A histidine sits amid acidic residues on a helix of the target, a thiamine biosynthesis protein from Bacteroidota. That helix, its neighbouring loops and a strand bearing phenylalanines form the site for a 126-residue nanobody.

Target sequence: MITVNVNNQNHFFSQPVGLLELLEHLDVENSGIAVAINNQVISKTLWSETVLENGSQVLIIQAAQGG

Starting binder: QVQLVETGGGLVQPGGSLRLSCTASGFTLDDAASRWVRQAPGKGLEWLSGIGARTGIETYADSVKGRFTISRDNAKNTLYLQMNSLQPDDTAVYFCAATITRRGLGSPSERRTRYWGQGTQVTVSS

Co-folded model of the target and the binder:
């Protein structure tokens, strides 16, 4: 079980999870957002290879893509 | 016709347990990221737990970690939530939800289709 903080709320995963799968778990649209992990913005080209570890601090930033 | 139907709600005493079931028809739960969400009286929706599409990776909110367990039986196309150590503030309508994510042909964007059940009432009271 690992802990990932997303927008200041803890989420507990049964095993390490990829960033794309995290977004799907939380039902977050992939378009119109930016993602920072541990205060570093992660380019969308790297999302598919990004894995979250225990203690990761994830910030999801909405770009206001519509309503 | 796509449908999610929750069952297993009811009245239970503090400290008690319930198992909720959510049976899907019209699509395969293994293709979807599935989750449980609740709405307490006069409150907004609270996400509780999810299970990954094909990976089966489980996630839990801090409020239910250690008390609730999500699982999925693909043969029965059914999502479960085992709820232990229930307390009065767990009283809510519990909803099952599923999201299918598909990439468009020749498009970098993802398309998500979301399905929700009608909910099942859980009441924790002595």
């Amino acid at each position: 079980m690992i802990t990932v903080n997303v927008n200041n709320q803890n989420h507990f995963f049964s095993q390490p999870v990829g960033l794309l799968e995290l977004l799907e778990h939380l039902d977050v649209e992939n378009s119109g957002i930016a993602v920072a992990i541990n205060n570093q913005v992660i380019s969308k080209t790297l999302w598919s290879e990004t894995v979250l570890e225990n203690g990761s601090q994830v910030l999801i930033i909405q770009a206001a893509q519509g309503g | 016709q796509v449908q999610l139907v929750e069952t297993g709600g009811g009245l239970v005493q503090p400290g008690g347990s319930l198992r909720l079931s959510c049976t899907a028809s019209g699509f395969t739960l293994d293709d979807a990221a599935s989750r449980w969400v609740r709405q307490a009286p006069g409150k907004g929706l609270e996400w509780l737990s999810g299970i990954g599409a094909r990976t089966g990776i489980e996630t839990y909110a801090d409020s239910v970690k250690g008390r609730f367990t999500i699982s999925r039986d693909n043969a029965k196309n059914t999502l479960y939530l085992q709820m232990n150590s229930l307390q009065p503030d767990d009283t809510a309508v519990y909803f099952c939800a599923a999201t299918i994510t598909r990439r468009g042909l020749g498009s970098p964007s993802e398309r998500r289709t979301r399905y929700w059940g009608q909910g099942t009432q859980v009441t924790v009271s002595s």

All structures and outcomes here are computed predictions, untested by experiment. Residues are numbered sequentially along each chain, without an antibody numbering scheme. Each mutant is built from and compared with the reference, the best design so far, which is initially the starting binder.

## E110T and R114S

In the binder's CDR3, Glu110 hydrogen-bonds to target Asn30, and Arg114 forms salt bridges with target Asp27 and Glu29. Does the E110T/R114S mutant outperform the reference?

No, it is predicted to underperform, and its position on the target becomes uncertain. Lost charge pairing is a plausible cause, though the mutations are not separated.

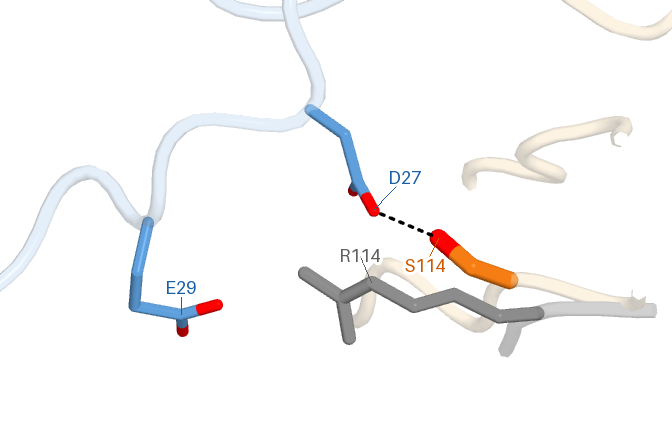
R114S beside target Asp27 and Glu29, with the old side chain gray, the new one orange and target residues blue. Each close-up shows one of several predicted models, with close polar atoms joined by dashes; the text counts only contacts that most of the models share.

## G50K and G52D

In CDR2, Gly50 grazes target His25, and the backbone of Gly52 hydrogen-bonds to it. Are G50K and G52D likely to reinforce the interaction?

No, they likely undermine it severely. No reliable binding geometry emerges, perhaps because charged side chains cannot fit where the glycines approach the helix.

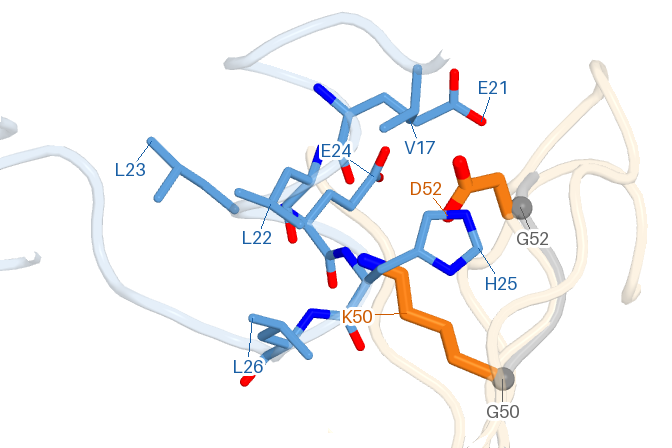
G50K and G52D laid onto the reference pose, near target Glu21, Glu24 and His25.

## I57Y and E110T

Binder Ile57, in CDR2, rests against target Phe13, Gln15 and Val17, while binder Glu110 meets target Asn30. After I57Y and E110T, is binding more or less avid?

Far less avid, the prediction suggests, and the binder cannot be placed with confidence. Tyrosine may be too bulky for the isoleucine's niche, although E110T could contribute.

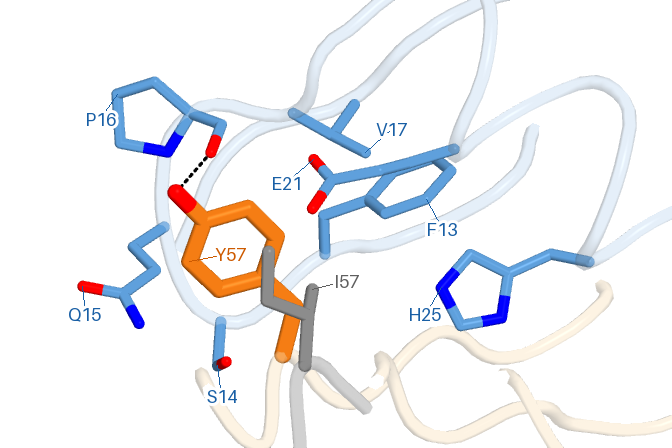
I57Y among target Phe13, Gln15, Val17 and His25.

## A33L and T99A

Ala33 in CDR1 touches target Glu24, and Thr99 in CDR3 hydrogen-bonds to target Asp27. How does the A33L/T99A mutant fare?

It fares better in the prediction and becomes the reference. Leu33 reaches target His25 as well as Glu24, while Ala99 makes no lasting contact. Binder Arg35 trades its salt bridge with Asp27 for a hydrogen bond to the Glu24 backbone, and binder Gly52 loses its bond to His25. Leucine's wider coverage of the helix may outweigh these losses, but either mutation could be responsible.

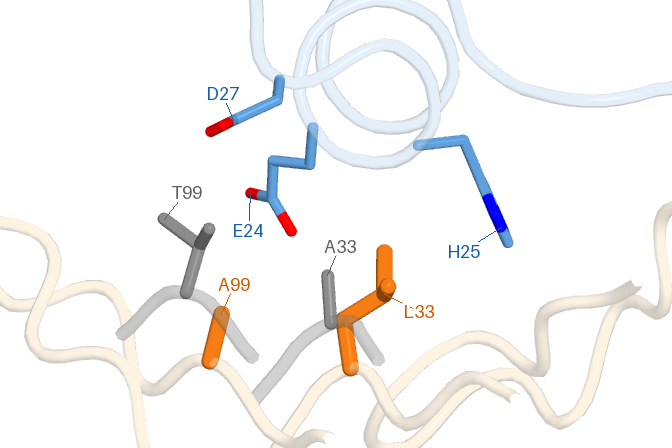
A33L and T99A with target Glu24, His25 and Asp27.

## I51L and T55V

In CDR2, Ile51 brushes target His25, while Thr55 lies against target Glu21 and hydrogen-bonds to it. With I51L and T55V, does binding go down or up?

Predicted binding goes down sharply, leaving no dependable pose. Valine resembles threonine in shape but has no hydroxyl to offer the carboxylate, which may matter. Leu51 might also disturb the loop.

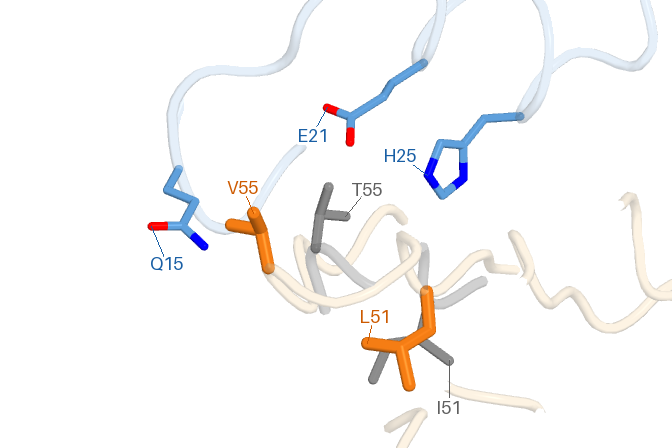
I51L and T55V near target Gln15, Glu21 and His25.

## R103T

Arg103 in CDR3 has no persistent contact with the target. Does R103T bind more poorly or more strongly than the reference?

More poorly, by prediction. Thr103 also finds no partner. Elsewhere, binder Glu58 and Tyr60 lose their packing with target Ser14 and Met1, while binder Arg35 regains some with target Asp27. These indirect shifts offer no clear explanation.

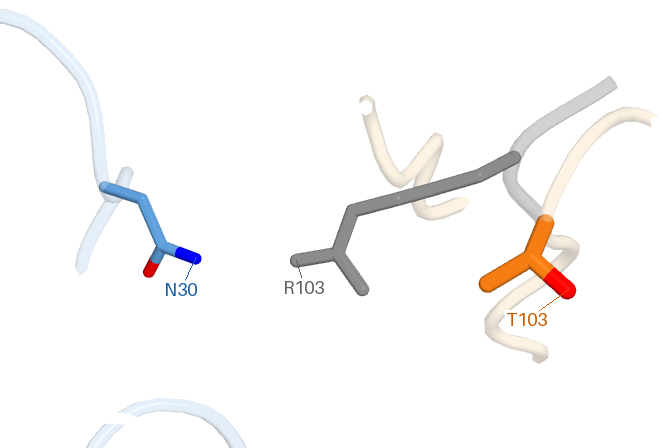
R103T with target Asn30.

## G50N and R103Y

Binder Gly50 lies just within reach of target His25, while binder Arg103 is unengaged. Does the G50N/R103Y mutant outperform the reference?

No, it is predicted to underperform badly, with no trustworthy placement. Both mutants that give position 50 a side chain do poorly, suggesting crowding, though each carries another mutation.

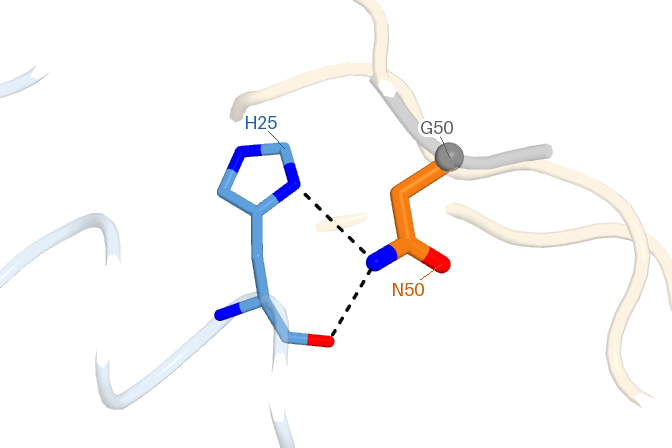
G50N beside target His25.

## R103S

The reference still carries the unengaged Arg103. Is R103S, which puts a small polar residue there, likely to reinforce the interaction?

No, the interaction is predicted to be undermined. Ser103 gains no steady hold and the other contacts are unchanged, so they do not explain the decline.

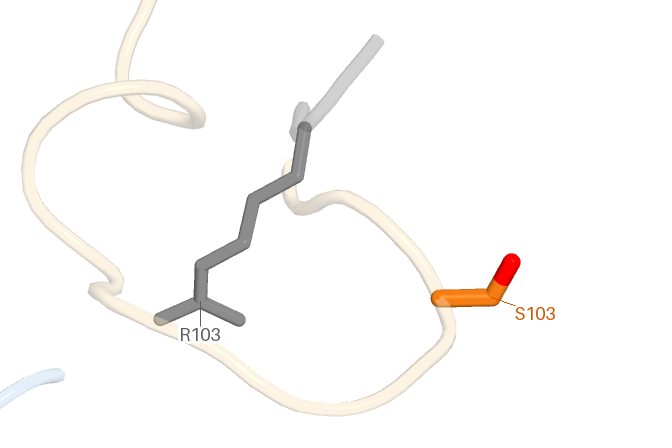
R103S with the reference laid onto the mutant's pose and no target residue near enough to draw.

## G52Y and R114K

Binder Gly52 now only skims target Glu21 and His25, and binder Arg114 pairs with target Asp27. After G52Y and R114K, is binding more or less avid?

Much less avid in the model, which settles on no convincing complex. Lysine preserves the charge, so a large ring in place of glycine is the likelier cause, though this is unproven.

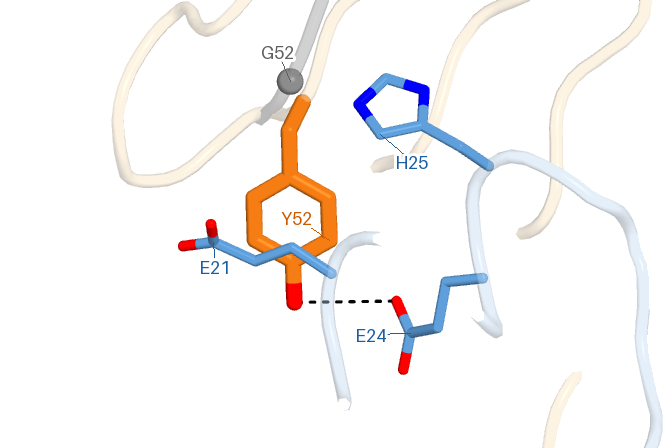
G52Y near target Glu21, Glu24 and His25.

## R112D

Arg112 in CDR3 lies along target Glu24, forms a salt bridge with Asp27 and hydrogen-bonds to the Val28 backbone. How does R112D fare against the reference?

It is predicted to fare worse. Asp112 keeps none of these contacts, as might be expected of a short, negative side chain facing an acidic patch.

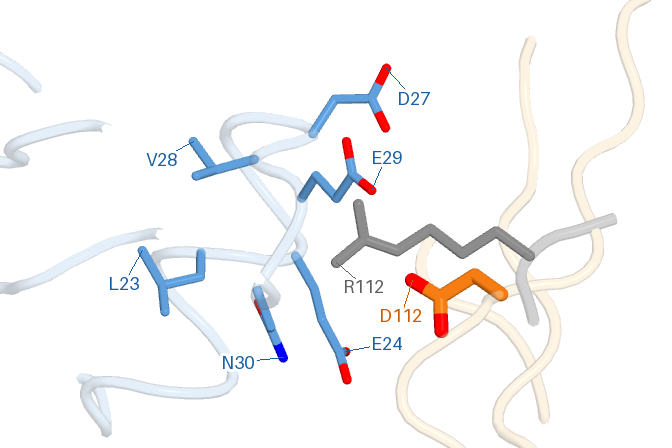
R112D with target Glu24, Asp27 and Val28.

## E110K and R112K

Binder Glu110 sits near the like charge of target Glu29, while binder Arg112 spans target Glu24, Asp27 and Val28. With E110K and R112K, does binding go down or up?

It goes down in the prediction. Lys110 finds no stable partner, and Lys112 retains only the Asp27 salt bridge. Positive charge alone seems insufficient, perhaps because lysine lacks arginine's flat, hydrogen-bonding guanidinium group, though either mutation may contribute.

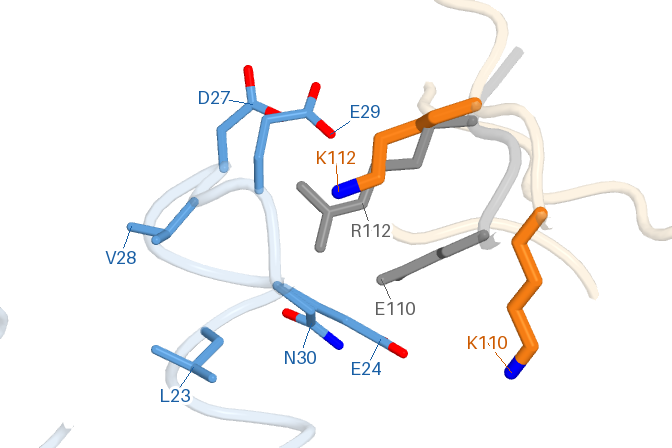
E110K and R112K near target Glu24, Asp27, Val28 and Glu29.

## R103Y

Binder Arg103, which has no steady partner, now changes to tyrosine on its own. Does R103Y bind more poorly or more strongly than the reference?

More strongly, by prediction, and it becomes the reference. Tyr103 lies against target Leu20 and Glu24 and hydrogen-bonds to Glu24. Binder Thr101 also settles against Glu24, and binder Glu110 engages target Asn30. A ring tipped with a hydroxyl apparently reaches a surface that serine and threonine cannot. This also points to G50N as the liability in the earlier pairing.

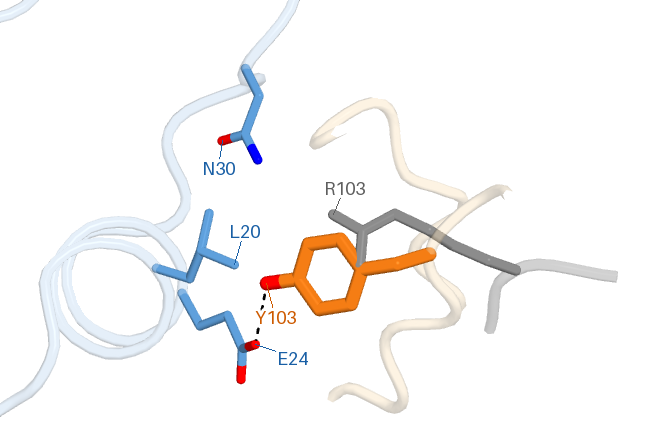
R103Y with target Leu20, Glu24 and Asn30.

## Y103Q

Binder Tyr103 covers target Leu20 and Glu24. Does Y103Q, with a flexible amide in place of the phenol, outperform the reference?

No, it is predicted to underperform by a wide margin. Gln103 makes no lasting contact, and binder Thr101 slips off Glu24. The ability to hydrogen-bond seems inadequate here without tyrosine's length and rigid surface.

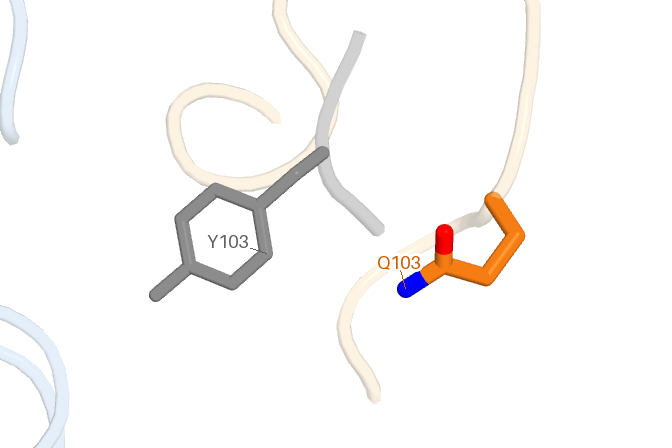
Y103Q with the reference laid onto the mutant's pose and no target residue within drawing range.

## T55S and R112K

Binder Thr55 touches and hydrogen-bonds to target Glu21, and binder Arg112 holds target Glu24, Asp27 and Val28. Are T55S and R112K likely to reinforce the interaction?

No, it is predicted to be greatly undermined. Ser55 keeps the hydrogen bond but loses the packing, and Lys112 merely brushes Glu24 and Asp27. Binder Thr101, Tyr103 and Glu110 also shed contacts, suggesting that these conservative mutations together loosen both CDR2 and CDR3.

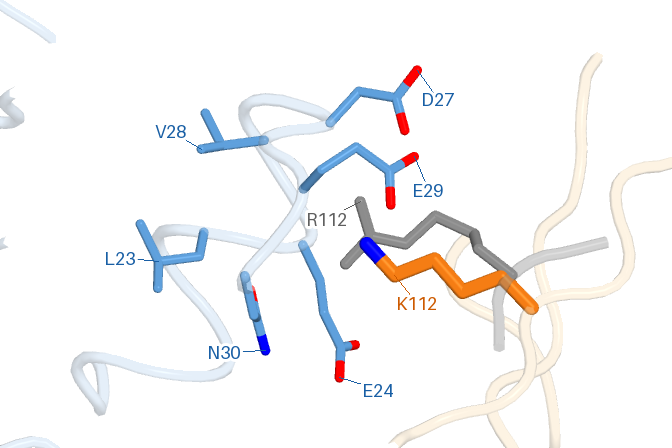
R112K beside target Glu24, Asp27 and Val28.

## T59A

Thr59 in CDR2 hydrogen-bonds to the backbone of target Phe12 and presses against Phe13 and His25. How does T59A fare?

It fares far better in the prediction and becomes the reference. Ala59 gives up the hydrogen bond but still touches both rings. Binder Trp47 gains contact with target His11, and binder Arg35 leaves the target's Glu24 backbone to restore its Asp27 salt bridge. The smaller side chain may let the surfaces seat more closely, which could be worth more than the lost bond.

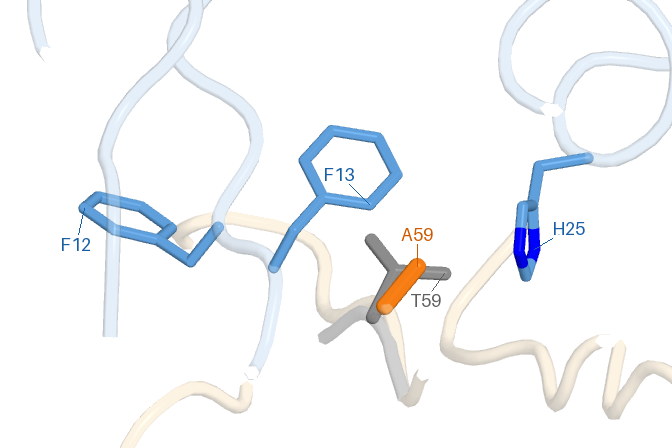
T59A with target Phe12, Phe13 and His25.

## L33V and I57L

Binder Leu33 covers target Glu24 and His25, and binder Ile57 nestles among target Phe13, Gln15, Val17 and Glu21. After L33V and I57L, is binding more or less avid?

Far less avid, according to the model. Val33 keeps the same partners, and Leu57 loses only Glu21. That hardly explains so large a drop, although altered length and branching may spoil the fit at either position.

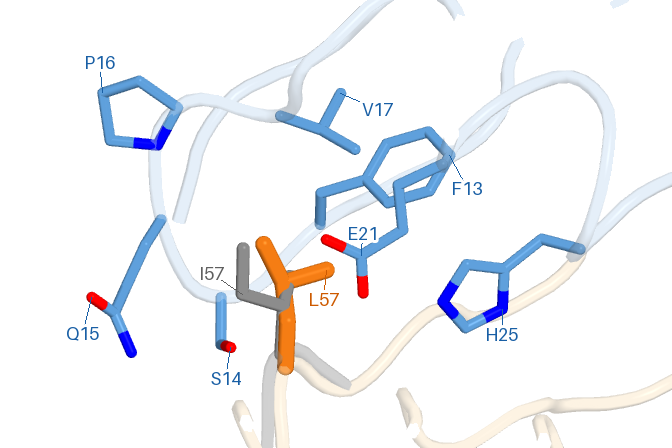
I57L among target Phe13, Gln15, Val17 and Glu21.

## R112V

Binder Arg112 still links target Glu24, Asp27 and Val28. With the nonpolar replacement R112V, does binding go down or up?

Predicted binding goes down steeply. Val112 has no steady contact, and binder Tyr103 loses its hydrogen bond to Glu24. Valine lacks both reach and charge, and arginine may also help organize the contacts around Glu24.

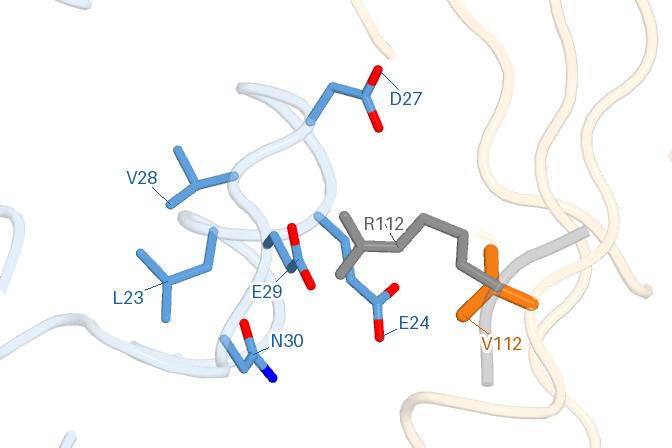
R112V near target Glu24, Asp27 and Val28.

## T101N

Thr101 in CDR3 rests on target Glu24. Does T101N bind more poorly or more strongly than the reference?

Much more poorly, by prediction. Asn101 scarcely meets Glu24, binder Tyr103 loses its hydrogen bond there, and binder Arg114 loses its packing against target Asp27. Threonine's compact, branched shape may support the loop's conformation.

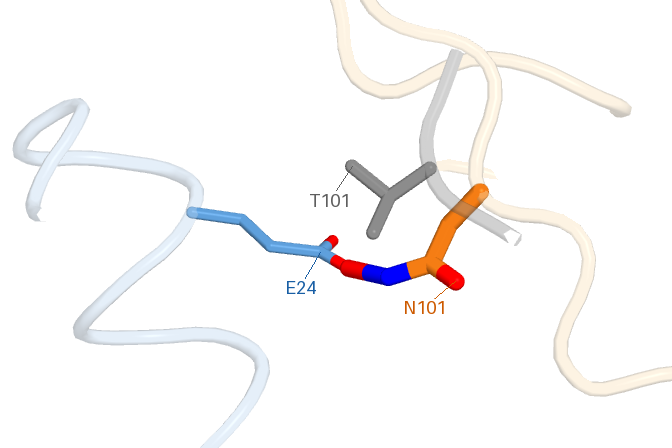
T101N beside target Glu24.

## R112K

Binder Arg112 combines packing on target Glu24 with bonds to Asp27 and the Val28 backbone. Does R112K alone outperform the reference?

No, it is predicted to underperform. Lys112 makes only glancing contact with target Glu24 and Asn30, supporting the inference that the guanidinium matters beyond its charge. The larger decline with T55S/R112K hints that Thr55's methyl group counts too, although that mutant has a different reference.

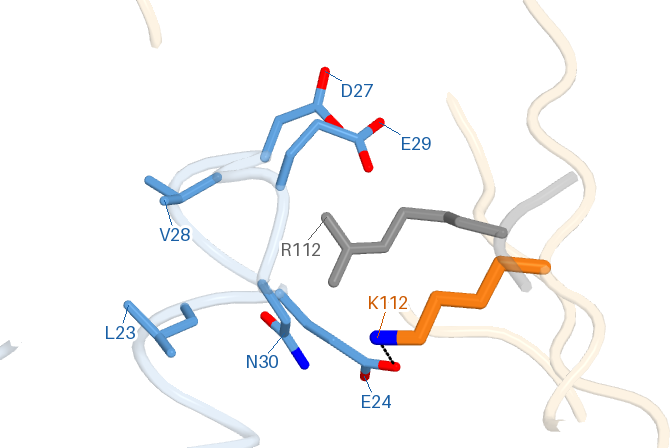
R112K with target Glu24, Asp27, Val28 and Asn30.

## What the target favors

The best design overall is the T59A mutant, which also carries A33L, T99A and R103Y and is predicted to bind far better than the starting binder.

Final binder: QVQLVETGGGLVQPGGSLRLSCTASGFTLDDALSRWVRQAPGKGLEWLSGIGARTGIEAYADSVKGRFTISRDNAKNTLYLQMNSLQPDDTAVYFCAAAITRYGLGSPSERRTRYWGQGTQVTVSS

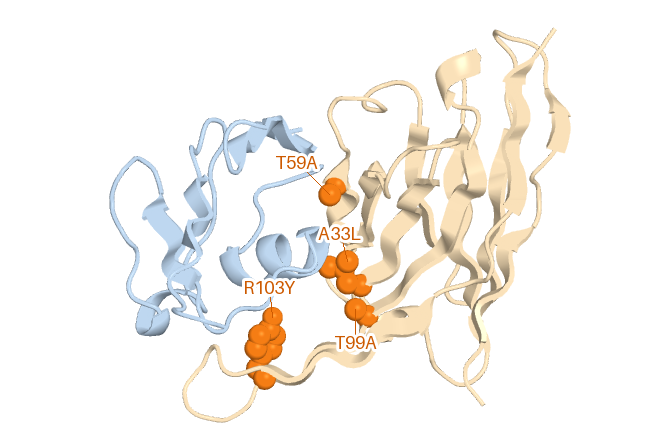
The whole final complex, with the target pale blue, the binder pale orange and side chains that differ from the start as orange spheres.

The predictions favor a close, mostly nonpolar fit around target His25 and Phe13, with leucine at binder position 33, isoleucine at 57 and a small alanine at 59. Alongside, binder Glu58 and Tyr60 pair backbone to backbone with target Ser14 and Phe12, contacts that no mutation probes directly.

On the acidic surface, they favor binder Thr55 against target Glu21, binder Thr101 and Tyr103 around target Glu24, and binder arginines at 35, 112 and 114 converging on target Asp27. The evidence is clearest at 59, 101, 103 and 112, where single mutations isolate the effect.

They disfavor replacing Arg112, even with lysine, or exchanging Tyr103 for a smaller polar residue. Less certainly, because the mutations come in pairs, they argue against adding side chains at binder Gly50 and Gly52 or reshaping Thr55 and Ile57.